User: The target is a probable chorismate pyruvate-lyase from Rheinheimera; the sequence may be one domain of it.
Target sequence: MIDVDMAPIWQANWSEHKPEGITPIWLDWLLEAGSLTARLQRTGRAFSLHLVRQQDIELPAFLQQRWQTRHGLLREVVLLLDQQPCIYAQSFLPDHTVLALQPLAMLGAVPLGHYIFTQPELSRSTIEIAEFAEGLQLPGLGVLPQLWGRRSYFTLSQHELLVQELYLPALTEFI
Starting binder sequence: NEEEYQKLFKAIEELYALAVEAGETPREVYNLRKKIREGSPDSEEFLEVLQKEIKKYKRKLGLQ

Predicted starting complex, target first:
Amino acid sequence: MIDVDMAPIWQANWSEHKPEGITPIWLDWLLEAGSLTARLQRTGRAFSLHLVRQQDIELPAFLQQRWQTRHGLLREVVLLLDQQPCIYAQSFLPDHTVLALQPLAMLGAVPLGHYIFTQPELSRSTIEIAEFAEGLQLPGLGVLPQLWGRRSYFTLSQHELLVQELYLPALTEFI
Amino acid sequence: NEEEYQKLFKAIEELYALAVEAGETPREVYNLRKKIREGSPDSEEFLEVLQKEIKKYKRKLGLQ
Repeated sequence: MIDVDMAPIWQANWSEHKPEGITPIWLDWLLEAGSLTARLQRTGRAFSLHLVRQQDIELPAFLQQRWQTRHGLLREVVLLLDQQPCIYAQSFLPDHTVLALQPLAMLGAVPLGHYIFTQPELSRSTIEIAEFAEGLQLPGLGVLPQLWGRRSYFTLSQHELLVQELYLPALTEFI
Repeated sequence: NEEEYQKLFKAIEELYALAVEAGETPREVYNLRKKIREGSPDSEEFLEVLQKEIKKYKRKLGLQ
């Protein structure tokens, strides 16, 4: 039985390669090298952030293996334009990242990018893209159609975190 | 706005530095700030409480 307090793991075939069937506009948005939050804000539409949850968790097995630690912090937010949900973002931070970079655990409704992209020694892994078949269900969003997602690892001063982002259907109205 | 975010980040980091100098462990400081964050969902309220805690540590250290 899955623990109801554990974050769902978005199972996907994550790949660094351009997926087949993706339009150029979607690919451009998925491969945004800077802050996705800043890009949303540059649309000129009313930007807001909803904090879905932030909680201490037992990390998924692949992250326990990668980071050699059992526990970390889960943060999930929805980024909205004109009150329409555009991005569902899920961040995993191992305990040592949380302790070393404690503002990341204190953000509340502050977008993660406002902290991360102002830090010295920021690096980012290659962005991986995945397709999510129709039927994914997210808190407060019901059952979703086919979606595109991305993930990458950010490193700040030798401390890593994972950010995974699903691009929600309403975003098409702003692209 | 960005200026308000930077004030918040500076206060979080300043409290950490002062508390550690006063003998708190990194875990103890994390737990303190997490409890304050949870009790102060509004960022302005959170900043105000952080600044009160900063003053407390400055007095403990003889800086004020």
All poses and binding effects discussed here are computed predictions, not experimental measurements. The first variant carries E2F, in helix 1, and R37A, in helix 2. How does it compare with the starting template?

Expert: Predicted affinity decreases, so the template stays as it is. E2F trades a negative charge for an aromatic ring, and R37A removes a long, positively charged side chain. The model finds no dependable docked arrangement for either the template or the variant, so there are no contacts to explain the drop.

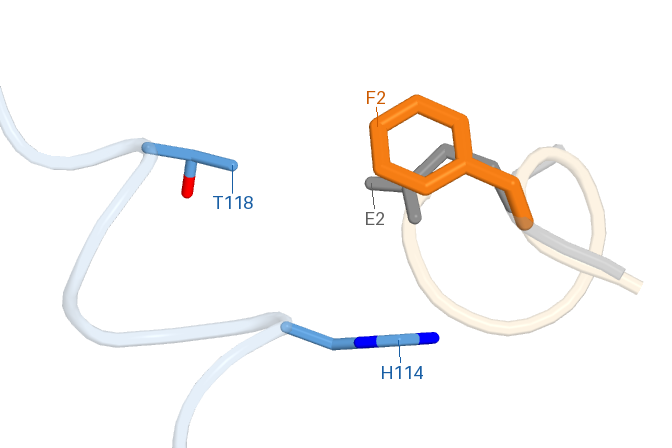
Close-up of E2F beside the target's H114 and T118, with the old side chain in gray, the new one in orange and the target's residues in blue. Dashes in these pictures mark polar contacts in a single prediction; some don't hold up in repeat predictions, and the text doesn't count them.

User: What about P26E and K34N, both in helix 2?

Expert: This pair is expected to hurt binding, and the template is unchanged. P26E introduces a negative charge, while K34N gives up a positive one, so both push the helix's charge the same way. That shift may matter, but without a settled pose before or after, it can't be tied to any target residue.

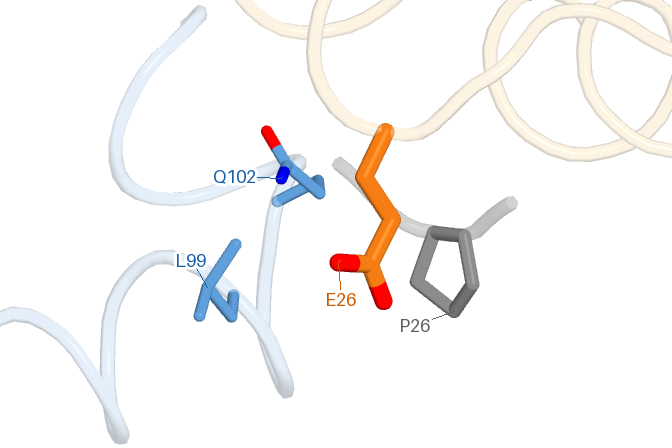
Close-up of P26E, with the target's L99 and Q102.

User: Next, E13D in helix 1 together with R27I in helix 2?

Expert: Computed binding goes down, and neither mutation is kept. E13D only shortens an acidic side chain. R27I is the bigger chemical change, from a positive charge to a nonpolar branch, but the variant doesn't show which of the two is responsible. Again, the model can't place either binder reliably.

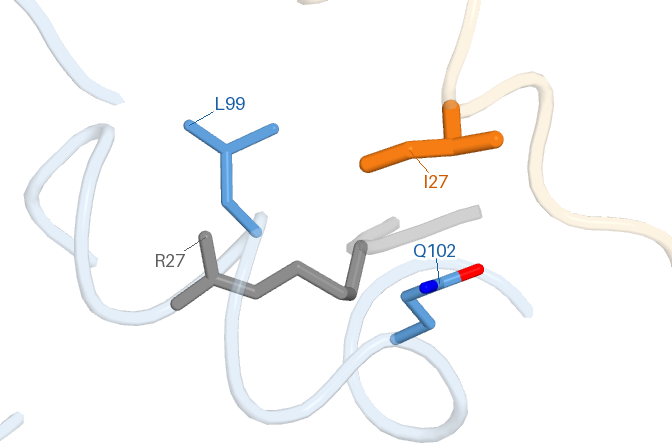
Close-up of R27I near the target's L99 and Q102, with the old binder laid onto the new pose.

User: Y5Q and F9L both change helix 1. What do they do?

Expert: The modelled interaction gets weaker, so Y5 and F9 remain. Both mutations remove an aromatic ring: Q5 is polar, while L9 stays nonpolar but is smaller and flatter-faced contacts are lost to it. Losing two rings at once could plausibly cost binding, though no trustworthy contacts exist on either side to confirm it.

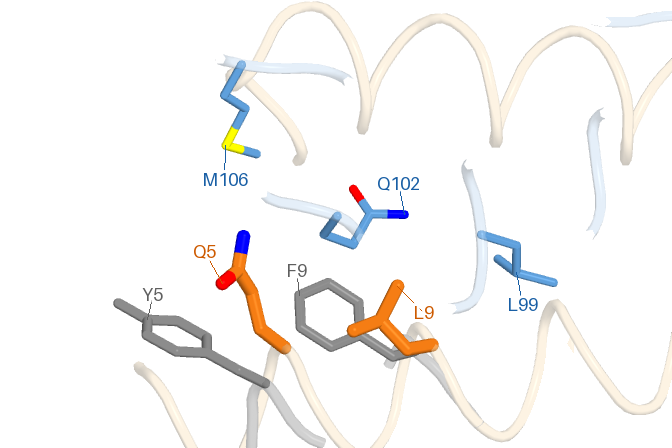
Close-up of F9L and Y5Q near the target's L99, Q102 and M106, with the old binder laid onto the new pose.

User: How does the template respond to Y16S in helix 1 and Y30F in helix 2?

Expert: Predicted affinity is lower, and the template keeps both tyrosines. Y16S replaces a large ring with a small polar group; Y30F keeps the ring and loses only the hydroxyl. The two can't be separated here, and the model still offers no firm position for the binder.

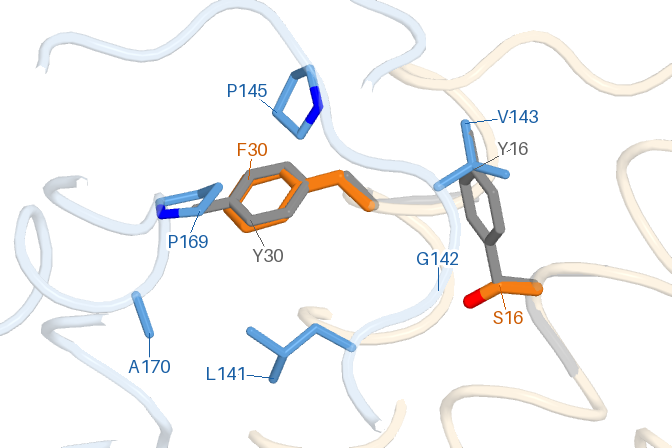
Close-up of Y30F and Y16S near the target's L141, G142, V143, P145, P169 and A170, with the old binder laid onto the new pose.

User: Then three mutations to aromatics: I12F and E13F in helix 1, and R33Y in helix 2?

Expert: They are expected to hurt, so the template carries on without them. Two charged side chains disappear and three rings arrive. Extra aromatic surface pays only where it finds a partner, and the model identifies no reliable partner for any of these rings. The contacts leave the result unexplained.

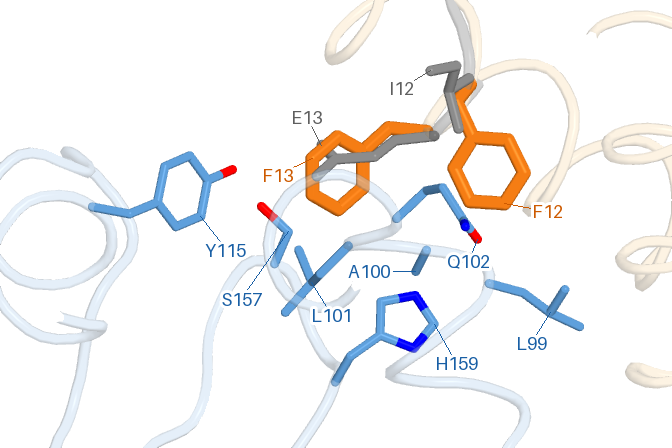
Close-up of I12F and E13F near target residues including L99, Q102, Y115 and H159, with the old binder laid onto the new pose.

User: What happens with E2K in helix 1 and F46W in helix 3?

Expert: Computed binding goes down, and both original residues stay. E2K reverses a charge, while F46W exchanges one aromatic for a bulkier one. With the docking unresolved in both designs, neither change can be singled out.

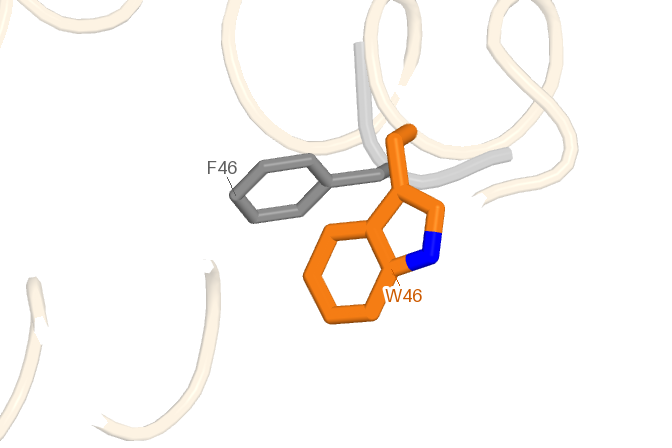
Close-up of F46W, with the old binder laid onto the new pose and no target residue close enough to be drawn.

User: And Y5V with E13F, both in helix 1, plus K34R in helix 2?

Expert: The modelled interaction gets weaker, and the template stands. V5 loses a ring, F13 loses a negative charge, and R34 preserves the positive charge of K34. The last is the mildest change on paper, but the variant doesn't test it alone, and there is no dependable pose to consult.

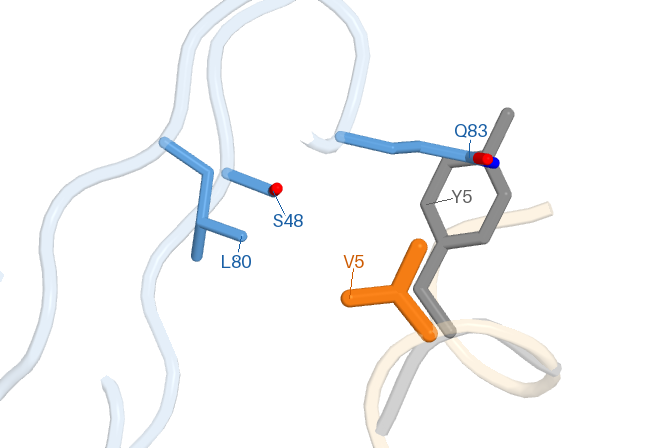
Close-up of Y5V near the target's S48, L80 and Q83, with the old binder laid onto the new pose.

User: What about one mutation in each helix: E13Y, Y30H and F46N?

Expert: Predicted affinity decreases, so none is carried forward. Y13 swaps an acid for a ring, H30 is a smaller and more polar ring than tyrosine, and N46 puts a polar group where a nonpolar aromatic was. Any of these could contribute; the model's uncertain placement says nothing about which.

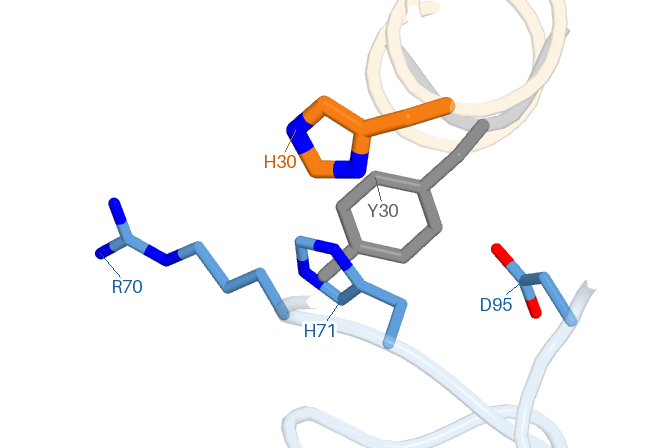
Close-up of Y30H near the target's R70, H71 and D95, with the old binder laid onto the new pose.

User: How do E13A and Y16W in helix 1 fare alongside K34R in helix 2?

Expert: Predicted affinity is lower, and the template is retained. A13 drops a charge, W16 enlarges an aromatic, and R34 again keeps the positive charge. No contact can be credited or blamed, since the binder still lacks a settled position on the target.

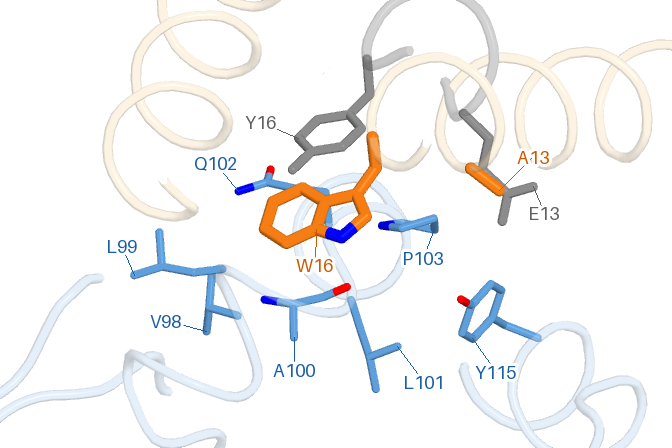
Close-up of Y16W and E13A, with target residues including V98, L99, Q102, P103 and Y115.

User: R27L and Y30I both make helix 2 greasier. What is their effect?

Expert: They are expected to hurt, and R27 and Y30 stay in place. L27 loses a positive charge, and I30 loses both a ring and a hydroxyl. As before, the joint result is all there is to go on, because neither design docks in a way the model trusts.

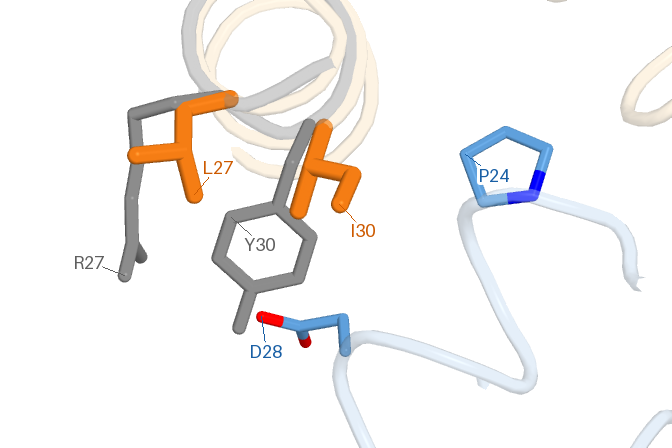
Close-up of Y30I and R27L near the target's P24 and D28, with the old binder laid onto the new pose.

User: Now Y5D in helix 1 and S43E in helix 3?

Expert: Predicted affinity increases, and both mutations enter the template. The model now has a usable pose. In it, D5 hydrogen-bonds to the target's H114 and rests against its V110, while the side chain of E43 hydrogen-bonds to the backbone of the target's A109. A likely reason is that acidic side chains find polar partners here, but the two mutations share the credit.

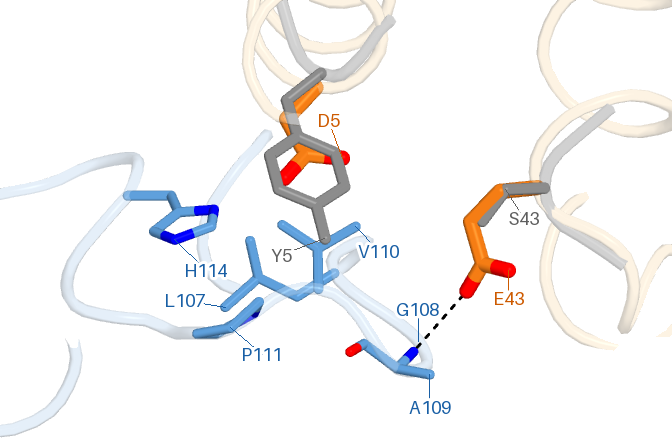
Close-up of Y5D and S43E with the target's L107, G108, A109, V110, P111 and H114.

User: With D5 and E43 in the template, what do Q6D and F9N do in helix 1?

Expert: Computed binding goes down sharply, so the template keeps Q6 and F9. In the template, Q6's side chain hydrogen-bonds to the backbone of the target's H114, and F9 lies against the target's L107, V110, H114 and Y115. The variant loses its reliable pose, and those contacts with it. Small, polar N9 is probably a poor substitute for a ring in such largely nonpolar surroundings, though Q6D may share the blame.

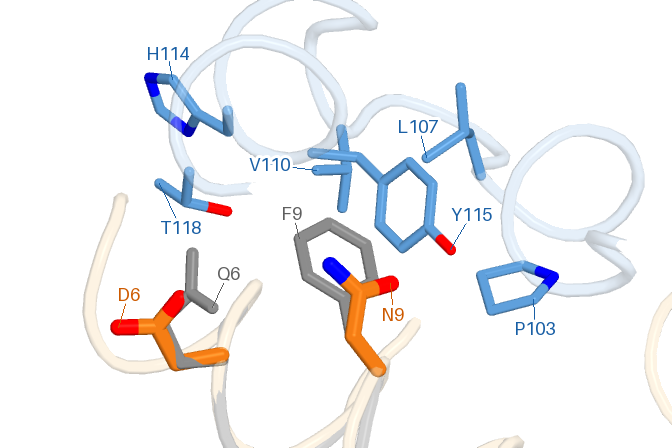
Close-up of F9N and Q6D, with the variant laid onto the earlier design's pose and target residues including L107, V110, H114 and Y115.

User: What about Y16F in helix 1, R33F in helix 2 and P41E in a loop?

Expert: The modelled interaction gets much stronger, and all three join the template. F16 touches the target's Q102, just as Y16 did. R33 met only the target's M106, whereas F33 contacts both Q102 and M106. E41, like P41, has no lasting contact with the target. The gain may come from a nonpolar ring suiting M106 better than a charged side chain, but the three mutations were not tested separately.

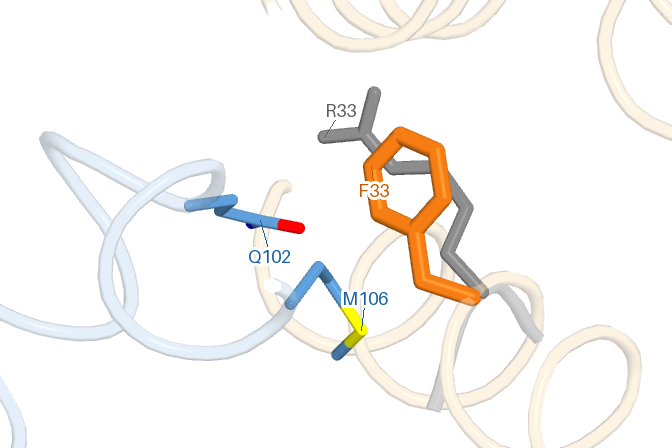
Close-up of R33F with the target's Q102 and M106.

User: From that template, what if both rings become branched aliphatics, F16I and F33V?

Expert: Predicted affinity decreases, so F16 and F33 stay. I16 still reaches the target's Q102, but V33 keeps only M106 and loses Q102. Elsewhere, the hydrogen bond from R37's side chain to the backbone of M106 also disappears. The smaller V33 probably covers less of the target, though F16I could contribute too.

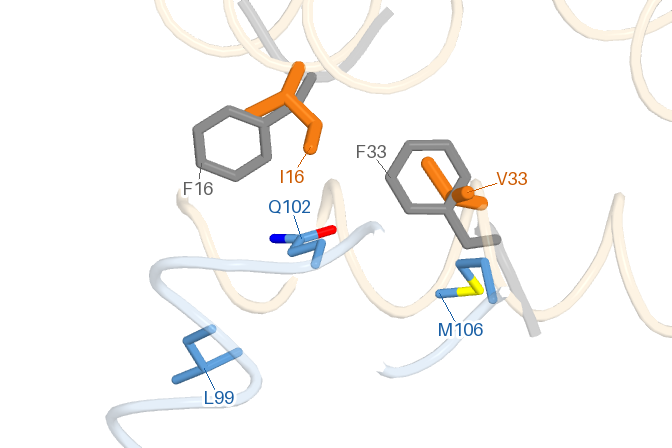
Close-up of F33V and F16I with the target's L99, Q102 and M106.

User: How does the template take Y30D and R37Q in helix 2, with E43D in helix 3?

Expert: This variant is expected to hurt badly, and the template is left alone. Y30 hydrogen-bonds to the target's D56, nestles against V98, L99, Q102, A105 and M106, and makes a backbone hydrogen bond to Q102. The side chains of R37 and E43 hydrogen-bond to the backbones of M106 and A109. No trustworthy pose survives the mutations. Y30D probably matters, since it replaces a broad ring with a negative charge where the target has an acid of its own, but the variant doesn't isolate it.

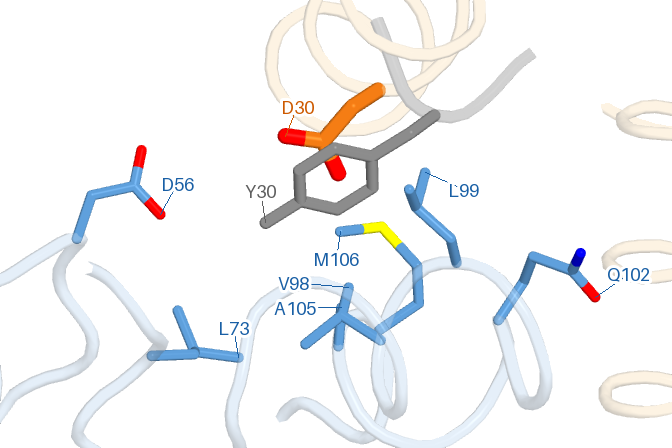
Close-up of Y30D with the target's D56, L73, V98, L99, Q102, A105 and M106.

User: And L8F with I12L, both in helix 1?

Expert: Predicted affinity is essentially unchanged, so the template isn't updated. L8 only grazes the target's M106 and V110; F8 makes firmer contact with M106. L12 touches the same target residues as I12, P103 and M106. The added contact at position 8 brings no overall predicted gain.

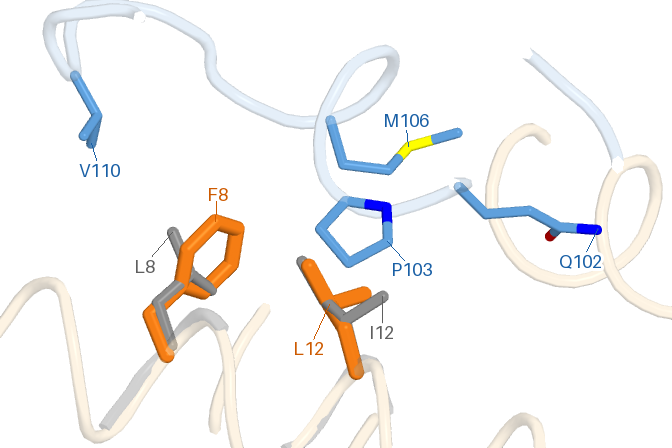
Close-up of I12L and L8F with the target's Q102, P103, M106 and V110.

User: What if I12L is paired with E13D instead, leaving L8 alone?

Expert: Predicted affinity is higher, and L12 and D13 enter the template. L12 again matches I12's contacts with the target's P103 and M106. E13 sits loosely near P103, Y115 and Q119, while D13 keeps only a light touch on P103. Those contacts don't explain the gain, and it can't be assigned to either mutation alone.

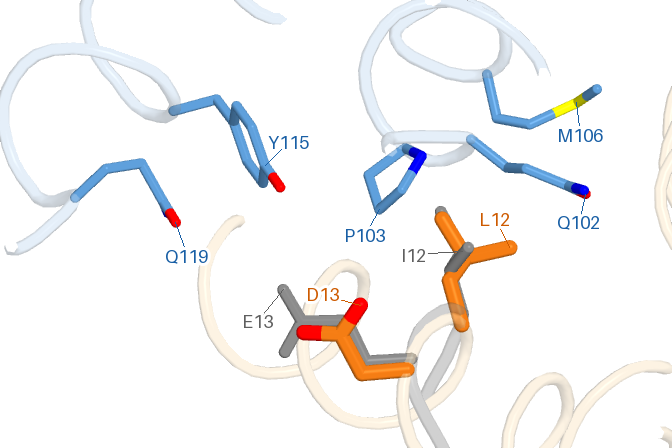
Close-up of I12L and E13D with the target's Q102, P103, M106, Y115 and Q119.

User: Next, N1S in the leading loop and A17D in helix 1?

Expert: Computed binding stays about level, so the template keeps N1 and A17. None of the old or new side chains holds a lasting contact with the target, which fits the flat result. The side chain of E43 does gain a hydrogen bond to the backbone of the target's A109, but with no clear predicted benefit.

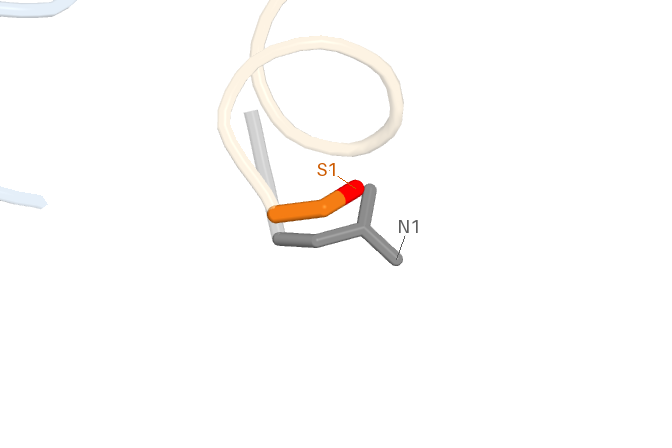
Close-up of N1S, with no target residue close enough to be drawn.

User: Which sequence is the overall best?

Expert: It is the template with L12 and D13, which also carries D5, F16, F33, E41 and E43. Its predicted affinity is far higher than the starting design's, and the model places it on the target with confidence.
Final binder sequence: NEEEDQKLFKALDELFALAVEAGETPREVYNLFKKIREGSEDEEEFLEVLQKEIKKYKRKLGLQ

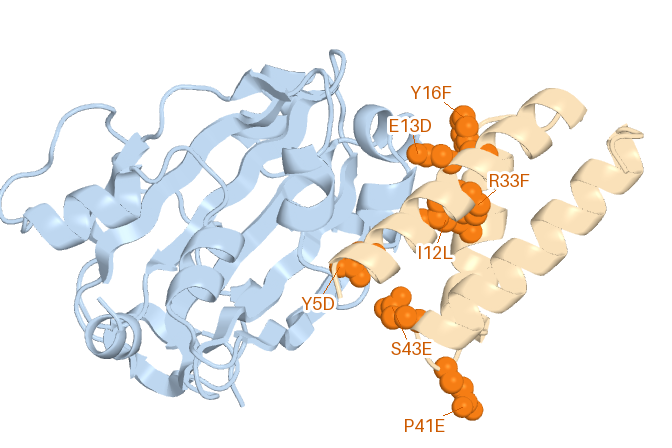
The whole final complex, with the target in pale blue, the binder in pale orange and the side chains that differ from the start as orange spheres.

User: So what does this target want from a binder?

Expert: The predictions favor two helices that cover a mostly nonpolar surface and satisfy a few polar groups around it.

In helix 1, F9 meets the target's L107, V110, H114 and Y115. It calls for a large nonpolar ring: both F9L and F9N appear in weaker variants, though never alone. L12 covers P103 and M106, where isoleucine makes the same contacts. Near H114, D5 offers an acid and Q6 a side-chain hydrogen bond to the backbone. F16 lies against Q102; serine, tryptophan and isoleucine there all accompany predicted losses.

In helix 2, Y30 is the broadest anchor, reaching V98, L99, Q102, A105 and M106. Phenylalanine, histidine, isoleucine and aspartate all come with weaker predictions, so tyrosine is the safest choice. F33 adds a nonpolar ring over Q102 and M106. Tyrosine fared worse there, but alongside two other mutations and before any pose had settled. Positive charge suits K34, which forms a salt bridge with D56, and R37, whose side chain hydrogen-bonds to the backbone of M106.

In helix 3, F46 also covers M106, and both tryptophan and asparagine accompany losses there. E43 can reach the backbone of A109, but that bond comes and goes between models.

What to avoid is a small or polar replacement at F9, a negative charge at Y30, and the loss of positive charge at K34 or R37. Because most mutations were tested in groups, these are leanings rather than rules, and whether the final design really binds is unknown.